FliS is a bacterial chaperone that escorts flagellin for export. The site considered here is a mostly helical surface, with nonpolar and aromatic side chains bordered by charged ones, plus a stretch of loop near the C-terminus. The binder is a 77-residue minibinder with two helices.

FliS sequence: MSSNNGYEKYKKVDVSTASQNRLIVMLYDGAIKFLETACAAMDKKHGTEEAHNNIVKAQEIIYELLSSLNYEAGDIAHRLASIYTYMNQKLTEGNISKTKPPLLEVIRYLKELKTAWEGVEEQMSKANTENKTSANNNNSKDNSSSSSNTDSKLNITG

Starting binder: MLSEEEKEKIIEELEKLDKENKKAYKEALERHLELLEAFIEGKGEKEIEKAREKFIEAMEKLYKIAKKKEKLYEKLQ

In silico complex, binder last:
């Protein structure tokens, strides 16, 4: 017997918006640092393997960002994913040619995106401070079970 | 602790927030795409700043919905 019970749908959801925003900023920062390290390695006499390894690590981060999109949102998600795919293509070009310009182009884009996400973090911090000045909350006895994420998790926007 | 009626009202509110979240997520993706396109097309600083502000605003709306959902989930625990 199947039943449509909305309570069961929501019972085991674990959501944290602050953790998700912080993770996104850290992913962008990590990708930028890997690419900056790769650029520096290209100046070294024996730096080809180091440059390659760091480029691949940045590409893995960019792939995680595009894979995190909710493609049920339709065409807009696929179009956004295509731009991240373009970035990974540029990084592959720089890796093959062992030249900095393709990496520097992607670094510029990632820095602008990191700035935007830091703006989100700052805006949410201001909102929490204003709300907190009038809040008086004395609740903390709940212990949720450690359960996996579900459909109700926050989708990442890249 | 919670009556069945209270749980039902919370679930109804969560379903409304799910619908709002779908709309807000789609808008956030649209603003994200517009911001990236502005970078890549080499638009001027003012256009990039405007696109960034719209993205921040869309994300703030999305996170506020998520925060409301978090509080309701805590009540169902």

All structures and binding effects described here are computed, and none is measured. Each mutant is made from the incumbent, the best design up to that point, and compared with it. Mutations are always in the binder, and target residues are labelled FliS.

The first mutant carries Leu36→Phe, in helix 1, and is far less likely to bind, by the model. The leucine lies against FliS Ile83, Tyr84 and Leu113, whereas the mutant cannot be placed reliably on the target. Both side chains are hydrophobic, so the likely problem is fitting a larger, rigid ring into this space.

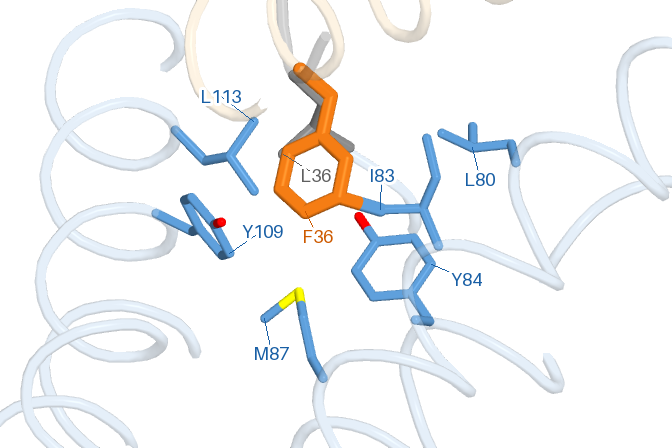
Leu36→Phe near FliS Ile83, Tyr84 and Leu113, with the old side chain gray, the new one orange and target residues blue. Only one of the repeated predictions is pictured each time, with dashes for its possible hydrogen bonds; the text counts only contacts that most of the models share.

With Lys67→Asp, in helix 2, predicted affinity rises. The lysine's hydrogen bond to FliS Asn128 gives way to one between the aspartate and FliS Thr17, although binder Tyr25 loses a hydrogen bond to the backbone of FliS Ile156. A short carboxylate is a good acceptor for a threonine hydroxyl and may give up less freedom on binding than a lysine. This mutant becomes the incumbent.

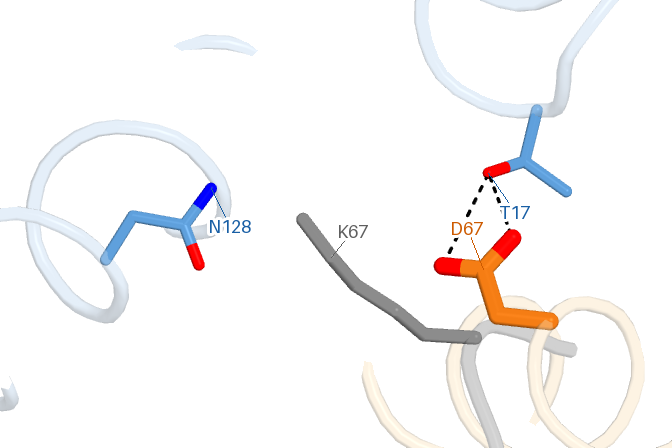
Lys67→Asp with FliS Thr17 and Asn128.

Pairing His32→Leu in helix 1 with Ile56→Asn in helix 2 sends computed binding sharply down. His32 touches FliS Leu80 and Leu113 and hydrogen-bonds to FliS Tyr84 and the Gly158 backbone, while Ile56 covers FliS Gly119, Val120 and Gln123. The mutant has no dependable modelled complex. It removes a hydrogen-bonding group at one site and puts an amide against largely nonpolar surface at the other, and either could be costly.

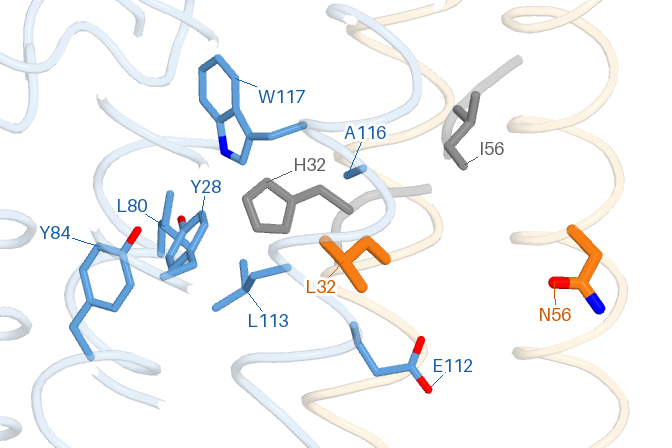
His32→Leu and Ile56→Asn with FliS Leu80, Tyr84, Leu113 and Ala116.

A mutant combining His32→Leu, Ile40→Ala at the far end of helix 1 and the reversion Asp67→Lys ranks lower. Leu32 keeps only the contact with FliS Leu80 and forms neither of the histidine's hydrogen bonds. Ala40 still reaches FliS Tyr109. Lys67 returns from FliS Thr17 to Asn128, and binder Tyr63 also shifts to FliS Asn128, leaving Asn21. Undoing the earlier gain could explain the decline, so the cost of Leu32 itself remains uncertain.

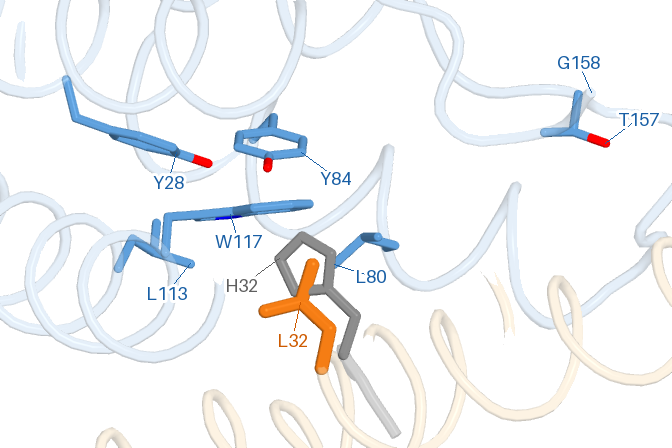
His32→Leu with FliS Leu80, Tyr84, Leu113 and Gly158.

Leu29→Ile and Phe39→Leu in helix 1, together with Leu62→Ile in helix 2, are computed to be strongly unfavorable. Position 29 keeps FliS Ile76 but loses Ala77, and position 39 keeps FliS Tyr109 and Glu112 but loses Arg108. Neither residue at 62 makes a lasting contact. Binder Tyr25 also comes away from FliS Asn70 and Ala73, suggesting that modest changes of hydrophobic shape can unseat neighbouring parts of the helix.

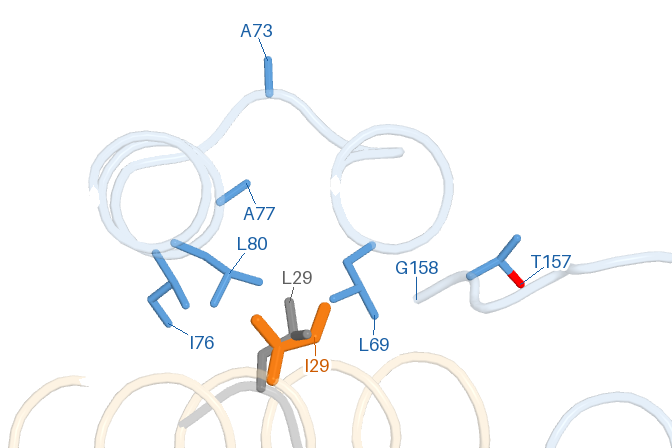
Leu29→Ile with FliS Ala73, Ile76, Ala77 and Leu80.

Predicted affinity falls steeply with Asn21→Pro and His32→Phe in helix 1 and Lys69→Glu in helix 2. Asn21 and Lys69 only graze FliS Asp151 and Thr150, respectively, and the mutant finds no reliable position on the target. Proline tends to break a helix, and phenylalanine cannot supply the hydrogen bonds of His32. Both are plausible causes that this mutant cannot separate.

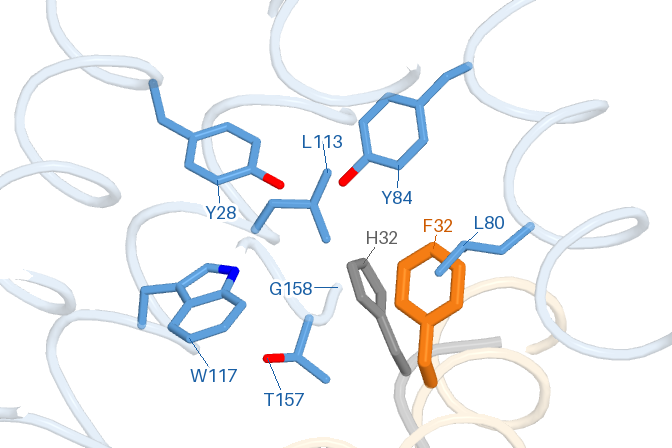
His32→Phe, laid onto the earlier design's pose, with FliS Leu80, Tyr84 and Trp117.

Glu74→Met, late in helix 2, leaves computed binding essentially unchanged. Neither side chain stays in contact with FliS, so the added hydrophobic surface apparently has nothing to cover. The incumbent keeps its glutamate.

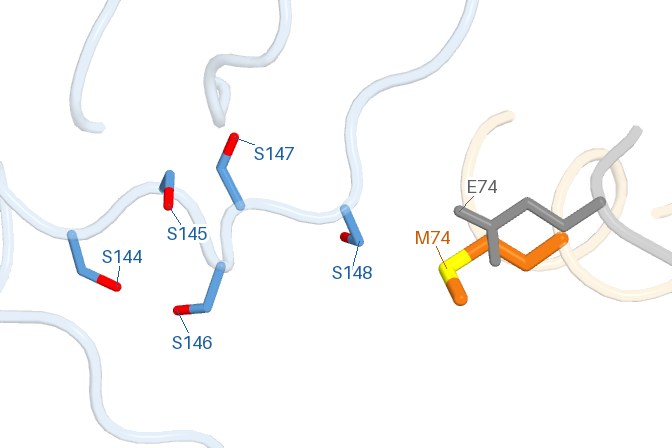
Glu74→Met with FliS Ser144 through Ser148.

The mutant with Leu36→Asn and Phe39→Trp in helix 1 and Glu70→Gln in helix 2 ranks much lower. In the incumbent, Leu36 meets FliS Ile83 and Leu113, Phe39 rests on FliS Arg108, Tyr109 and Glu112, and Glu70 just brushes FliS Ser148. The mutant's placement is too uncertain to read contacts from. An amide in a hydrophobic patch and a bulkier ring one turn away are the likelier culprits.

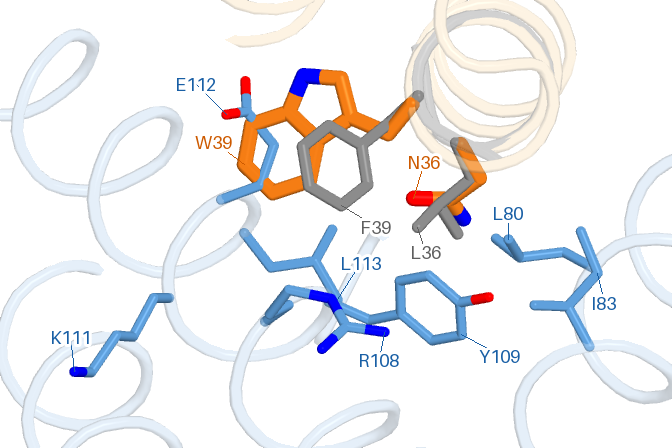
Phe39→Trp and Leu36→Asn, laid onto the earlier design's pose, with FliS Ile83, Tyr109, Glu112 and Leu113.

Glu37→Gln in helix 1 and Lys64→Ala in helix 2 make the design much less likely to bind, by the model. The salt bridge from Glu37 to FliS Arg79 disappears, leaving the neutral glutamine only glancing contact with FliS Arg79 and Ile83. Lys64's faint contact with FliS Met124 goes too, as does binder Glu60's contact with that methionine. The lost charge pair is the most obvious explanation, but it is not tested alone.

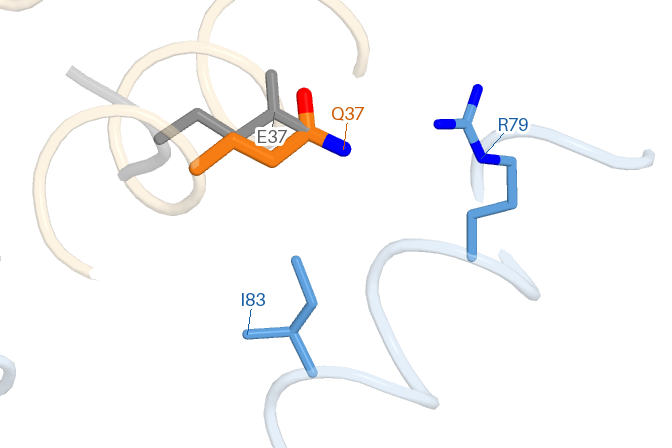
Glu37→Gln with FliS Arg79 and Ile83.

When Leu29→Ile is paired with Lys64→Ser, computed binding drops a long way. Ile29 holds FliS Ile76 and Ala77 and even adds Leu80, while Ser64 gives up only the light touch on FliS Met124. These contacts do not explain the loss. Isoleucine and serine both favor helices less than the residues they replace, and two poor mutants now lack Lys64, so it may matter more than its contacts imply.

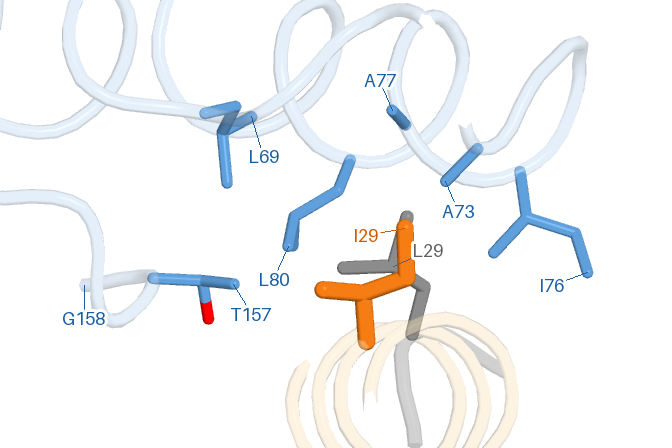
Leu29→Ile with FliS Ile76, Ala77 and Leu80.

Three helix 1 mutations, Leu29→Ile, Leu35→Val and Glu37→Lys, are together computed to be highly unfavorable. Leu29 sits on FliS Ile76 and Ala77, Leu35 skims FliS Glu112 and Ala116, and Glu37 pairs with FliS Arg79. No trustworthy complex emerges for the mutant. Lys37 would face a like charge, and the two β-branched residues may weaken the helix.

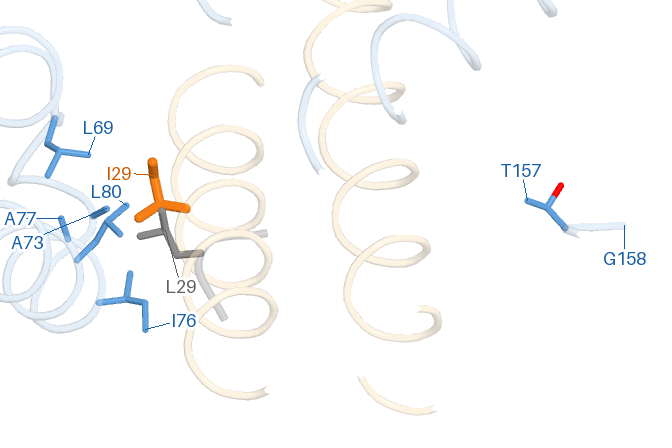
Leu29→Ile with FliS Ala73, Ile76 and Ala77.

With Glu70→Asn and Glu74→Gln, both in helix 2, the design is more likely to bind, by the model. Where Glu70 only skirted FliS Ser148, Asn70 lies against FliS Asp14 and hydrogen-bonds to the backbone of FliS Asp14 and Val15. Position 74 still has no stable partner. A neutral amide suits exposed backbone beside an acidic residue, which points to Asn70, although removing either negative charge could contribute. Both mutations enter the incumbent.

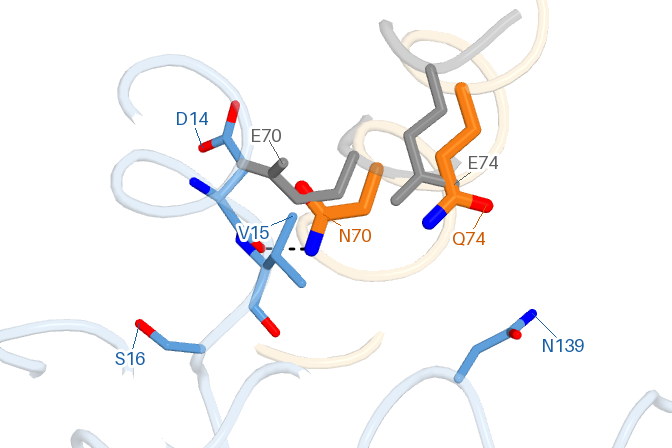
Glu70→Asn and Glu74→Gln, with the old binder laid onto the new pose, near FliS Asp14, Val15 and Ser16.

Leu29→Gly and Phe39→His, with Arg52→Leu in helix 2, bring a large fall in predicted affinity. Leu29 covers FliS Ile76 and Ala77, Phe39 covers FliS Tyr109, Glu112 and Leu113, and Arg52 forms a salt bridge with FliS Glu112 while lying along Thr115 and Ala116. The mutant cannot be docked with any certainty. Losing a nonpolar side chain, making a ring more polar and removing a charge pair probably add up.

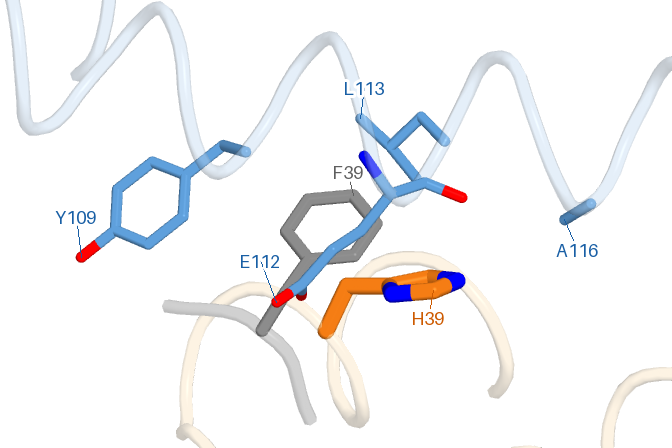
Phe39→His with FliS Tyr109, Glu112, Leu113 and Ala116.

The single mutation Tyr25→Ile, in helix 1, ranks far lower. The tyrosine hydrogen-bonds to the backbone of FliS Asn70 and Ile156 and also touches FliS Ala73 and Thr157. Isoleucine retains only nonbonded contact with FliS Asn70 and Thr157. Further along, binder Leu29 and Leu33 each lose a partner, while Leu36 and Ile40 each gain one. Hydrophobicity alone seems insufficient here, where tyrosine offers both reach and a hydroxyl.

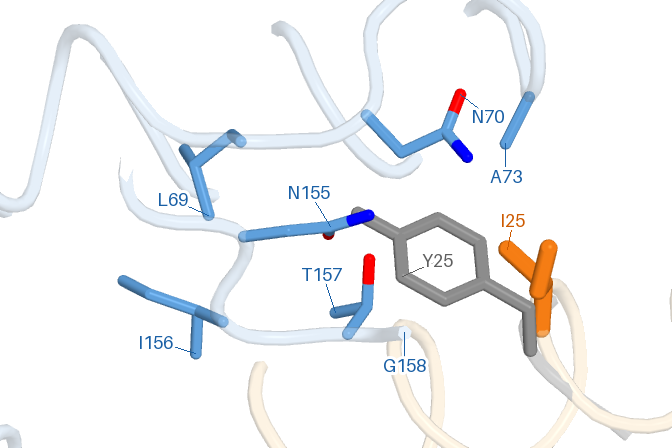
Tyr25→Ile with FliS Asn70, Ala73, Ile156 and Thr157.

For Arg52→Met with Ile56→Tyr, one turn apart in helix 2, computed binding goes down heavily. The model no longer settles on a convincing complex. Methionine cannot reproduce the salt bridge to FliS Glu112, and tyrosine may be too large for the spot that Ile56 fills over FliS Gly119, Val120 and Gln123.

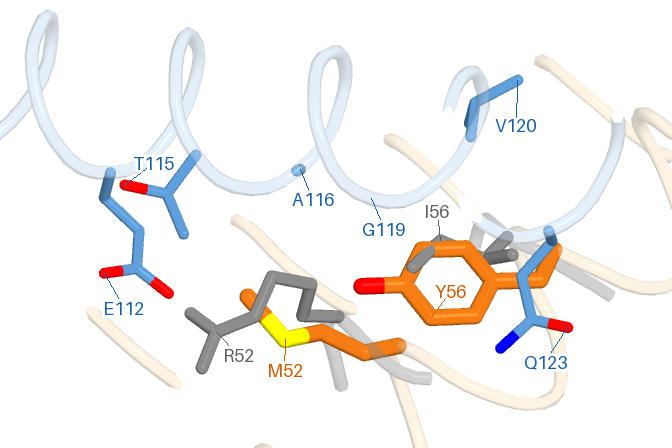
Ile56→Tyr and Arg52→Met with FliS Glu112, Gly119, Val120 and Gln123.

His32→Gln, Leu36→Val and Ile40→Met, on successive turns of helix 1, are computed to be favorable as a set. Gln32 keeps the contact with FliS Leu80 and the hydrogen bond to Tyr84, though it no longer touches FliS Trp117. The smaller Val36 holds FliS Ile83 and Leu113 but releases Tyr84, and the longer Met40 adds FliS Tyr86 to Tyr109. Binder Lys26 and Leu29 gain FliS Ala73 and Leu80, respectively, while binder Leu33 loses FliS Ile83. The redistributed bulk may seat the helix better, but no one mutation can be credited. All three are carried forward.

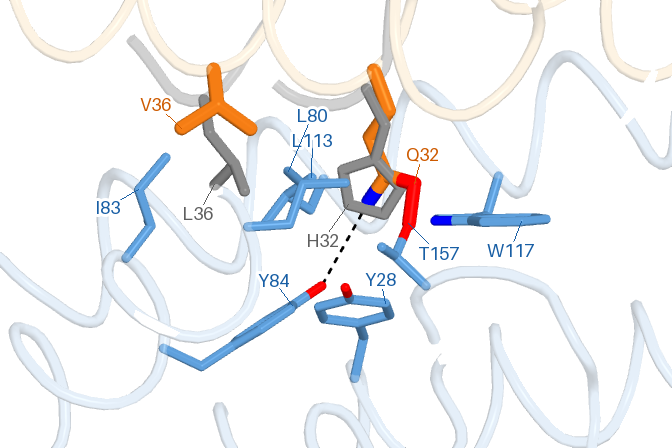
His32→Gln and Leu36→Val with FliS Leu80, Ile83, Tyr84 and Leu113.

A mutant with Tyr25→Ser, Ile56→Gln and Gln74→Val is less likely to bind, by the model. Ser25 hydrogen-bonds to FliS Asn70 but gives up the ring's packing and the bond to the FliS Asn155 backbone. Gln56 stays on FliS Gly119 and Val120 and bonds to the Ala116 backbone, yet it loses FliS Gln123, and binder Glu60 detaches from FliS Gln123 and Met124. Position 74 remains unengaged. The new polar contacts apparently do not repay the lost ones.

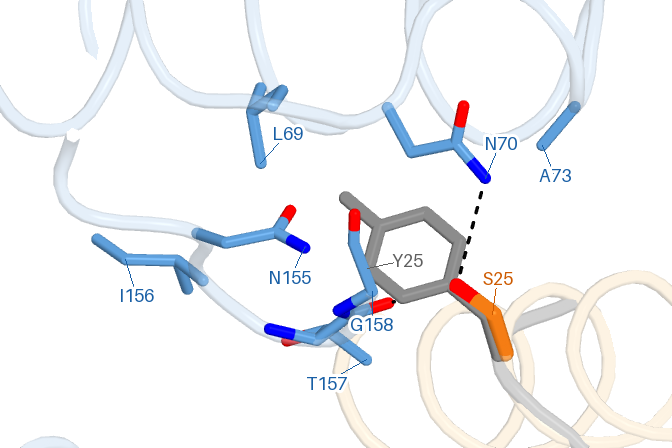
Tyr25→Ser with FliS Asn70, Ala73, Asn155 and Ile156.

Asp18→Glu, in helix 1, ranks about level with the incumbent. In the starting complex Asp18 pairs with FliS Lys9 and hydrogen-bonds to Tyr10, but by now it has no persistent contact, and the longer glutamate restores none. Binder Leu76 loses its contact with FliS Tyr7 at no evident cost. The mutation is not kept.

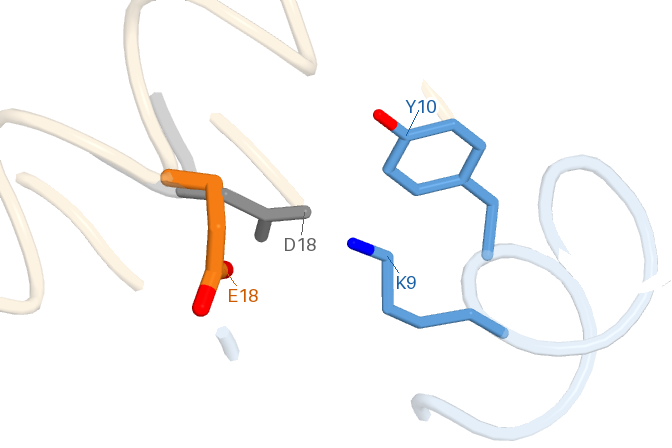
Asp18→Glu with FliS Lys9 and Tyr10.

The best design overall carries His32→Gln, Leu36→Val, Ile40→Met, Lys67→Asp, Glu70→Asn and Glu74→Gln. It ranks far higher than the starting binder, and its interface is predicted with confidence.

Final binder: MLSEEEKEKIIEELEKLDKENKKAYKEALERQLELVEAFMEGKGEKEIEKAREKFIEAMEKLYKIADKKNKLYQKLQ

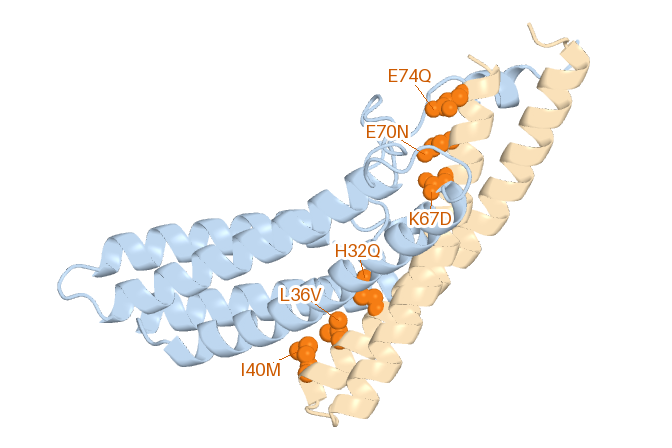
The whole final complex, with FliS pale blue, the binder pale orange and side chains that differ from the start as orange spheres.

Along helix 1, the predictions favor tyrosine at binder position 25, reaching the FliS backbone at Asn70 and in the C-terminal loop, and leucines at 29 and 33 over FliS Ile76 and Leu80. They favor a hydrogen-bonding side chain at 32 for FliS Tyr84 and a compact aliphatic one at 36 for FliS Ile83 and Leu113. Phe39 and Met40 meet FliS Tyr109, with Gln32, Val36 and Met40 supported only as a group.

Along helix 2, the favored design covers FliS Val120 and its neighbours with Phe55, Ile56, Met59 and Tyr63, although of these only position 56 is varied. Two salt bridges appear worth keeping, binder Glu37 to FliS Arg79 and binder Arg52 to FliS Glu112. Aspartate at 67, facing FliS Thr17, is the one gain shown in isolation. Asparagine at 70 accompanies another gain, but its backbone contacts do not persist in the final model. Positions 18 and 74 look tolerant.

The predictions argue most directly against phenylalanine at 36 and isoleucine at 25. With less certainty, because these changes come in combinations, they also disfavor isoleucine at 29, purely hydrophobic residues at 32, replacements for Phe39, Ile56 or Lys64, proline within helix 1, and the loss of either salt bridge.